Designing a minibinder against a HIT family protein

How can a small protein cover exposed hydrophobic side chains while satisfying the polar and charged groups among them? That is the problem at this site on the HIT family protein from Candidatus Saccharibacteria bacterium oral taxon 488.

The target sequence: MAVLDKNQCYLGKSFITLRQHKETLSDLDEVDWAELYQVIRQLEQAVKEAFGADVCNWECLMNNAVKAGQPTHVHWHLYPRYLGGATFAGEEFPDPKWPRHLEDAVHMVGDEIFREIMQALRSRLAGD

The starting binder, 84 residues long: MSLYYKLKDLLSDYNVEVHLIPGKPDIFYIVLILLENVSDERLDEIKEESKEKLKKELKDYELIFSHKDKETKVIYFLFEKKEQ

Every structure and every effect on binding described here is computed, not measured. Each trial mutates the best binder so far, called the parent sequence, and only improvements are carried forward.

What does Y4A/H19A/H67R do? Binder Tyr4, in the first helix, touches target His21, Gln70 and Pro71. In the binder's strands, His19 hydrogen-bonds to target Thr17, Leu18 and His73, and His67 meets target Phe114 and Met118. The modelled interaction gets much weaker, and no reliable complex emerges. Trimming two rings and adding charge beside a hydrophobic patch could each contribute.

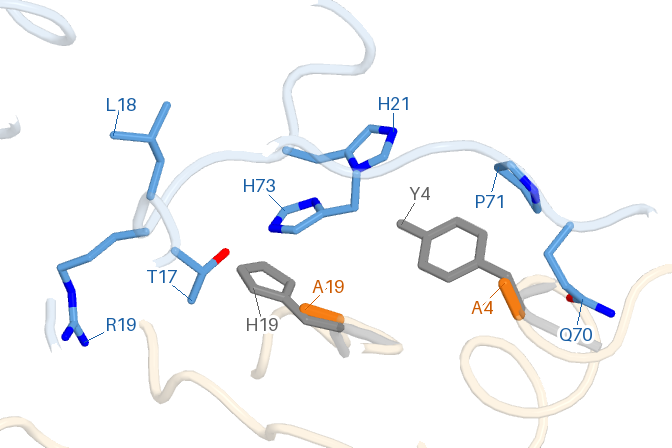
H19A and Y4A near target Thr17, His21, Pro71 and His73, with old side chains gray, new ones orange and target residues blue. In every panel, a dashed line is a polar contact in that particular model; the text goes by what most predictions agree on, which may be fewer bonds.

How does L20P fare in the first strand, where binder Leu20 rests against target Gln70? It is predicted to be neutral. The binder shifts and proline meets target Asn64, with new hydrogen bonds elsewhere perhaps offsetting those lost.

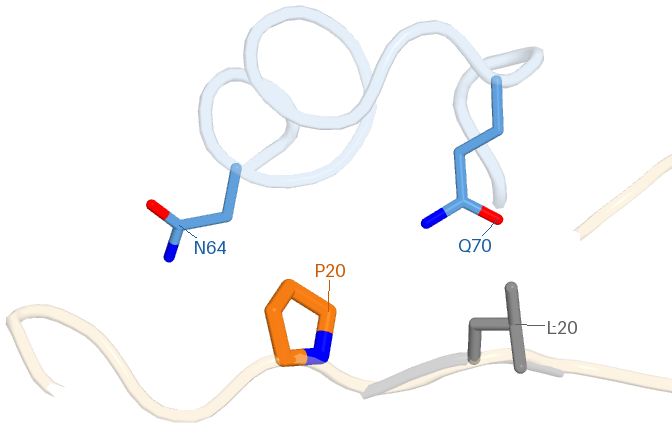
L20P near target Asn64 and Gln70, with the old binder overlaid on the new pose.

What if that leucine beside target Gln70 undergoes L20I? This is predicted to be harmless. Isoleucine only grazes Gln70, suggesting that the contact matters little.

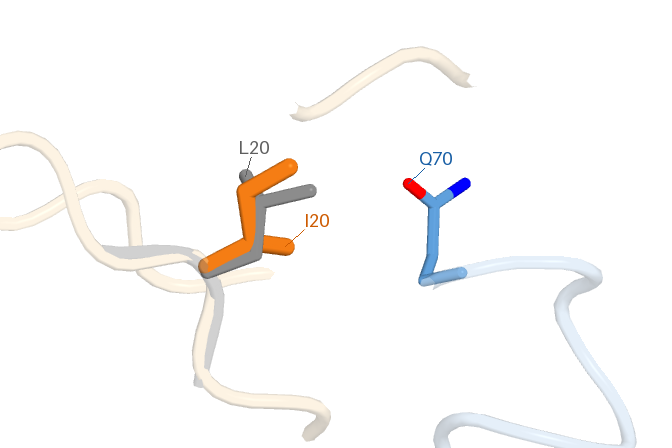
L20I beside target Gln70.

Binder Asp69, in the third strand, forms a salt bridge with target Arg122. What follows from D69K? It is expected to hurt. Lysine hydrogen-bonds to the backbone of target Ala2, which apparently cannot repay the lost charge pairing.

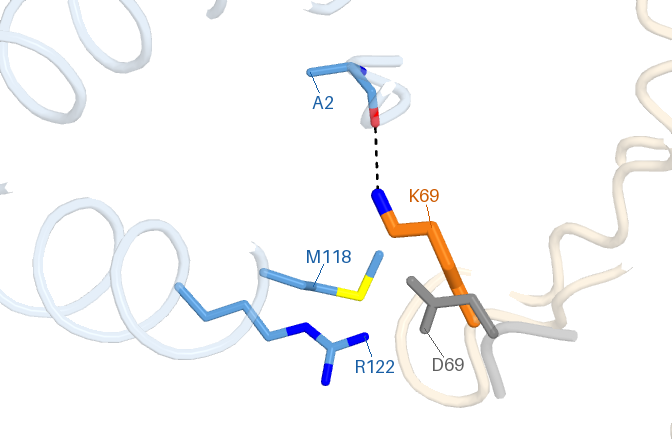
D69K near target Ala2 and Arg122.

Does I33V matter in the second strand, where binder Ile33 lies against target Met1 and Arg19? The modelled interaction is essentially unchanged. Valine reaches both partners, so the extra carbon seems dispensable.

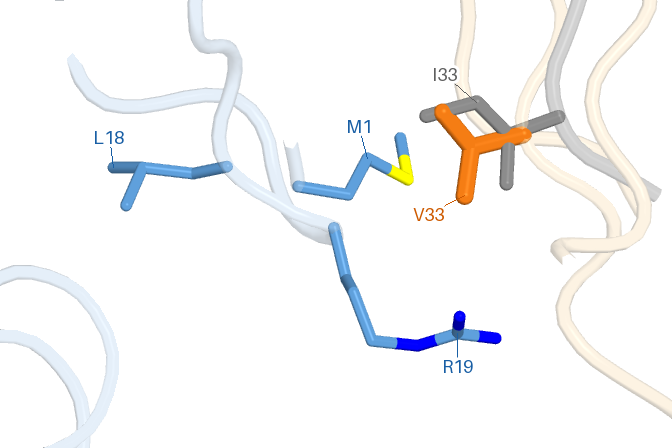
I33V near target Met1 and Arg19.

What about K24R, given that binder Lys24 in the first strand touches target Asp104? It is predicted to be neutral. Arginine keeps the positive charge but merely brushes target Glu103 and Asp104, forming no salt bridge.

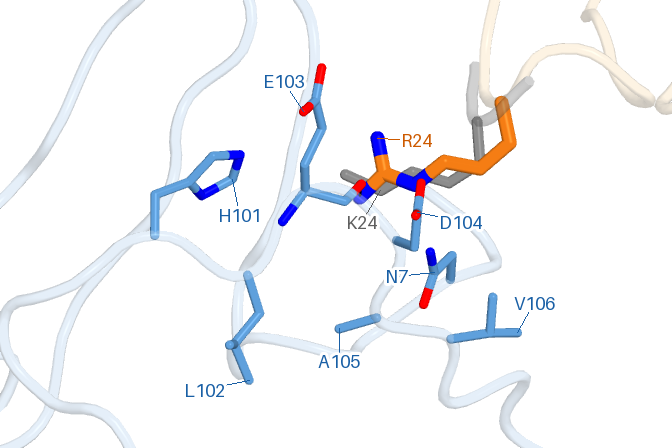
K24R near target Glu103 and Asp104.

How does S2G/L3R/F65L compare? Binder Ser2 skims the target loop around Gln70, to which the backbone of binder Leu3 hydrogen-bonds, while third-strand Phe65 contacts target Lys6 and Phe114. The combination is predicted to be strongly deleterious, leaving the binder's placement uncertain. A disturbed helix start or the missing aromatic ring could be responsible.

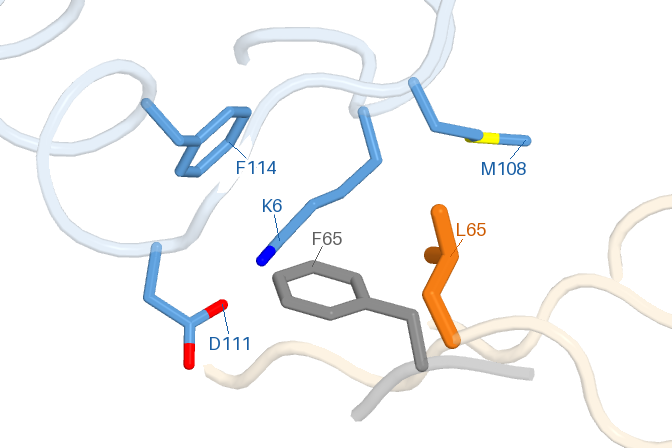
F65L near target Lys6 and Phe114.

What does H19Q do in the first strand, where binder His19 hydrogen-bonds to target Thr17, His73 and the Leu18 backbone? It is expected to help, and joins the parent sequence. Glutamine preserves those bonds and also nestles against Thr17. Its flexible amide may fit this polar cluster better than a rigid ring does.

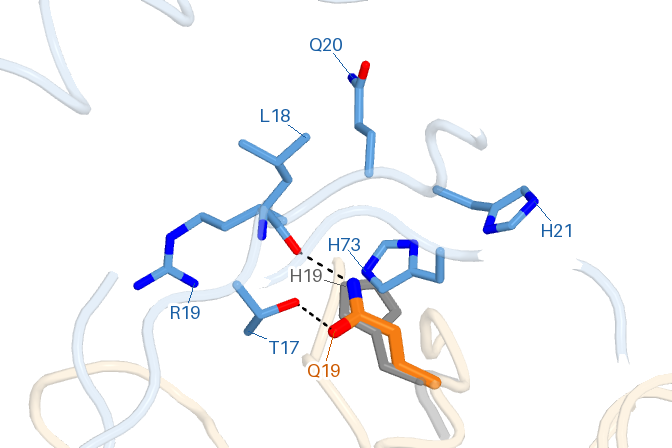
H19Q among target Thr17, Leu18 and His73.

Binder Gly23, further along that strand, has no lasting target contact. What is the effect of G23E? It outperforms the parent sequence in silico and is kept. Glutamate forms a salt bridge with target Lys13 and a hydrogen bond with target Asn7. These gains probably outweigh the like charge of nearby target Asp5 and the lost contact between binder Pro25 and target Asp104.

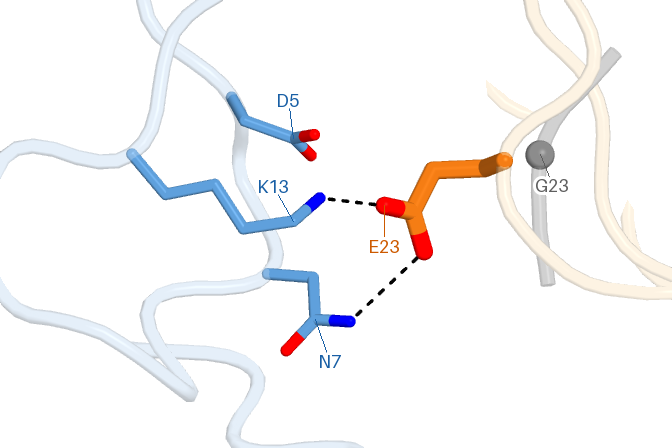
G23E among target Asp5, Asn7 and Lys13.

What happens with F65M, where the binder's ring lies against target Lys6 and Phe114? The modelled interaction gets weaker. Methionine keeps both partners, but some distant contacts lapse, including the close fit of binder Gln19 against target Thr17. A flat, rigid ring may seat the binder better.

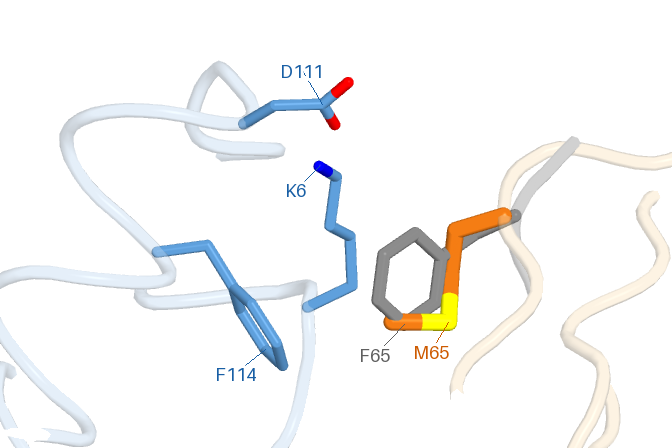
F65M near target Lys6 and Phe114.

And Y76M, in the fourth strand? Binder Tyr76 touches target Val3 and hydrogen-bonds to the backbone of target Leu4. The mutation is predicted to be harmless. Methionine gives up the bond but contacts target Val3 and Phe114, so hydrophobic contact may compensate.

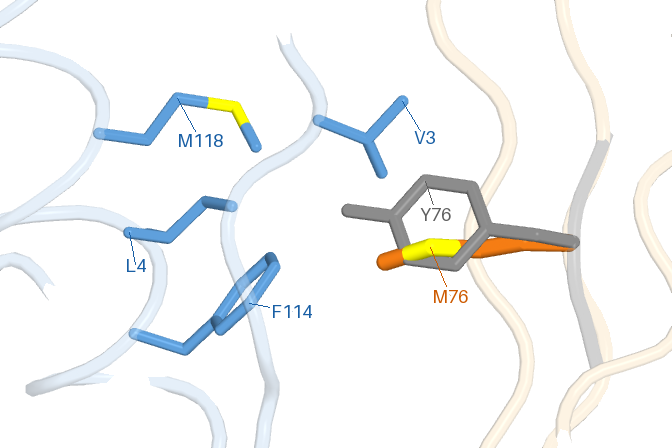
Y76M near target Val3, Leu4 and Phe114.

What does S2T/I21F/P22H bring? Binder Ser2 now hydrogen-bonds to target Gln70, while in the first strand Ile21 covers target Phe15 and His75, and Pro22 meets target Asn64. The set is predicted to be harmful. Phenylalanine adds contacts with target Thr17 and His73, and histidine with target Ala68, but threonine loses the Gln70 bond. The bulkier residues may unsettle their neighbours, though no single mutation can be blamed.

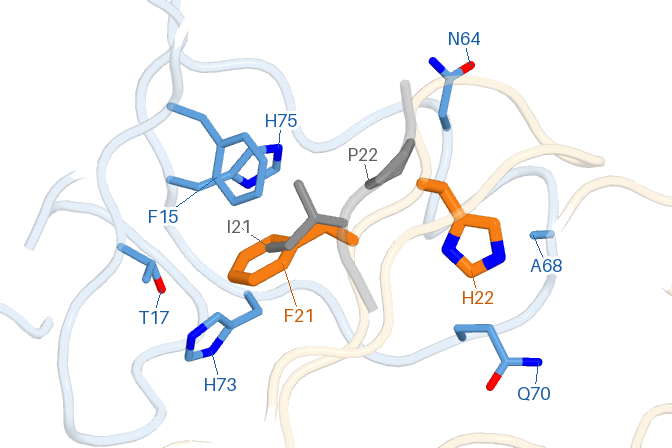
I21F and P22H near target Phe15, Asn64, Ala68 and His75.

How does I21N/V74I/L78W fare? Binder Ile21 sits on target Phe15 and His75; in the fourth strand, Val74 touches target Met1, and Leu78 touches target Lys6 and Met108. This variant underperforms badly in silico. Asparagine loses Phe15, tryptophan trades its position's partners for target Asn7, and isoleucine adds target Val3. Lost hydrophobic contact at binder position 21, 78 or both is a plausible cause.

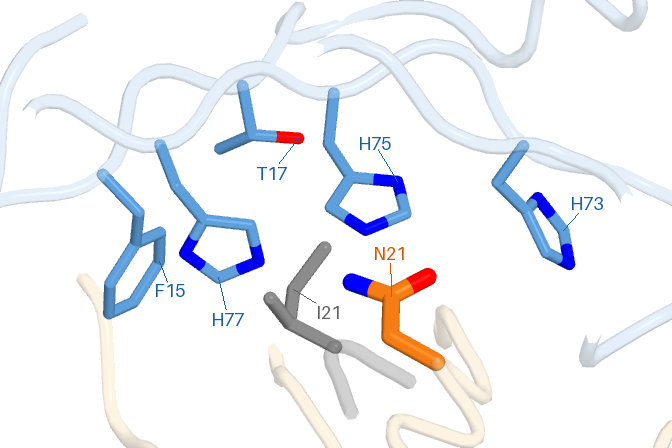
I21N near target Phe15 and His75.

How does I33V behave in the present parent sequence, where binder Ile33 still meets target Met1 and Arg19? It is again predicted to be neutral, with valine retaining both contacts.

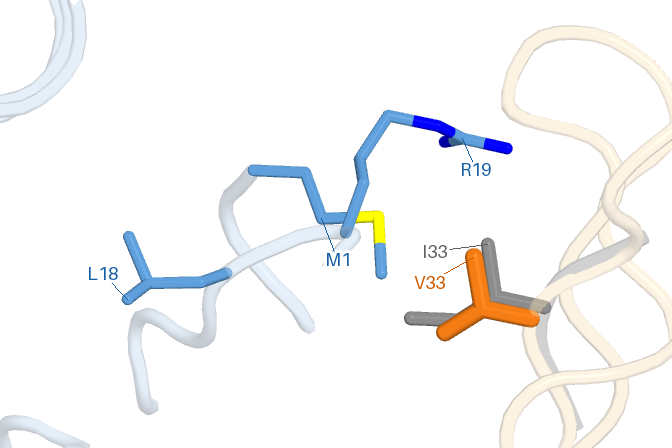
I33V beside target Met1, Leu18 and Arg19.

What comes of E17D/I21S/H67M? Binder Glu17, in the first strand, hydrogen-bonds to the backbone of target His21; Ile21 covers target Phe15 and His75, and His67 covers target Phe114 and Met118. The combination is expected to hurt greatly and yields no dependable binding geometry. Serine may be too small and polar to cover Phe15, but the other mutations could matter as much.

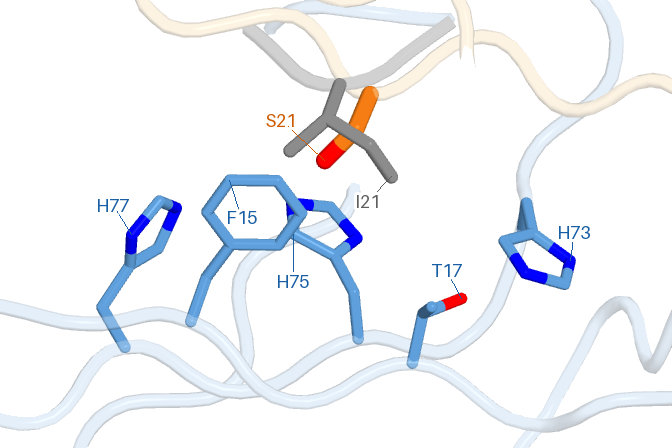
I21S near target Phe15 and His75.

Does K24R/I27M/V74M change anything? Binder Lys24 now hydrogen-bonds to the backbone of target Glu103, second-strand Ile27 hardly reaches target Met108, and Val74 touches target Met1. The modelled interaction stays about level. Arginine bonds to the backbone of target Asp104 instead, binder Met27 settles against target Met108, and binder Met74 adds target Val3. Longer, more flexible side chains may cost as much to immobilize as they gain.

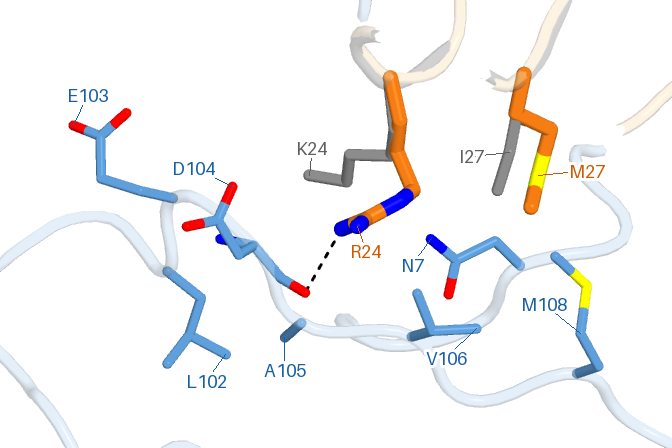
K24R and I27M near target Glu103, Asp104 and Met108.

What does I33V/T72I/K73Q do? Binder Ile33 contacts target Met1 and Arg19, the backbone of binder loop residue Thr72 hydrogen-bonds to that arginine, and fourth-strand Lys73 has no stable partner. The set is predicted to be beneficial and is kept. Valine and isoleucine preserve the earlier contacts, while the backbone of binder Gln73 gains a hydrogen bond to target Arg19. Since I33V alone appears neutral, the gain probably involves position 72 or 73, perhaps through a reshaped loop or less positive charge near the arginine.

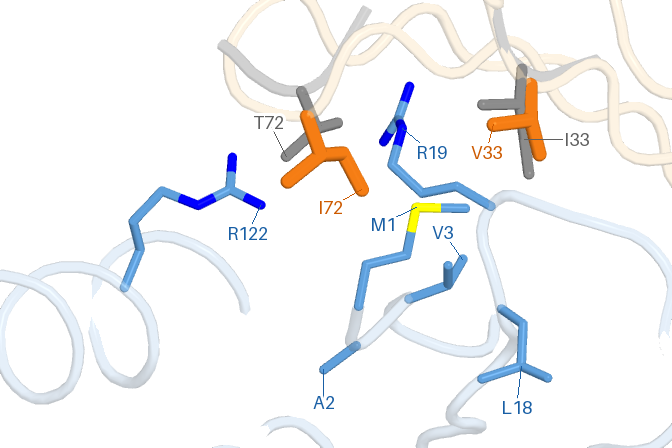
I33V and T72I near target Met1 and Arg19.

The best design overall carries H19Q/G23E/I33V/T72I/K73Q. It far outperforms the starting binder in silico, and its interface is predicted with confidence.

Its sequence: MSLYYKLKDLLSDYNVEVQLIPEKPDIFYIVLVLLENVSDERLDEIKEESKEKLKKELKDYELIFSHKDKEIQVIYFLFEKKEQ

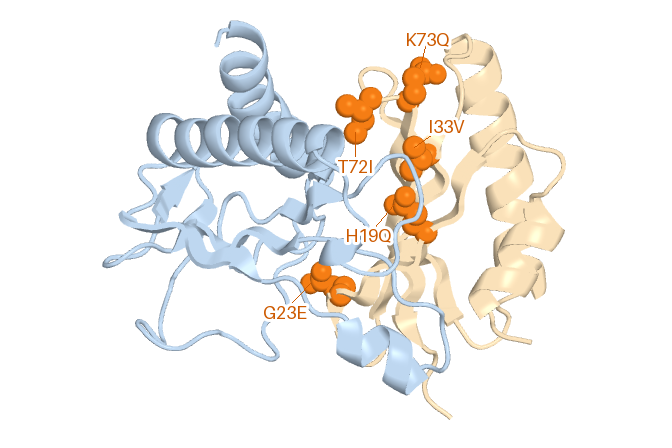
The final complex, with the target pale blue, the binder pale orange and side chains that differ from the start as orange spheres.

What, then, does this target want? The predictions favor matched polar groups on the binder's first strand: glutamine at 19 for target Thr17, Leu18 and His73, and glutamate at 23 for target Asn7 and Lys13. They also favor an aromatic ring at binder position 65 against target Phe114, an acid at 69 facing target Arg122, and backbone groups at 72 and 73 available to target Arg19. Keeping binder Ile21, His67 and Leu78 on their largely hydrophobic patches, and the first helix against target Gln70 and Pro71, looks prudent, although that evidence comes only from combined mutations.

Binder positions 20, 24, 33 and 76 appear tolerant of the replacements tried. The predictions argue against a positive charge at 69, removing the ring at 65 and, less certainly, a small polar residue at 21. Extra bulk that merely adds contacts brings no dependable predicted gain.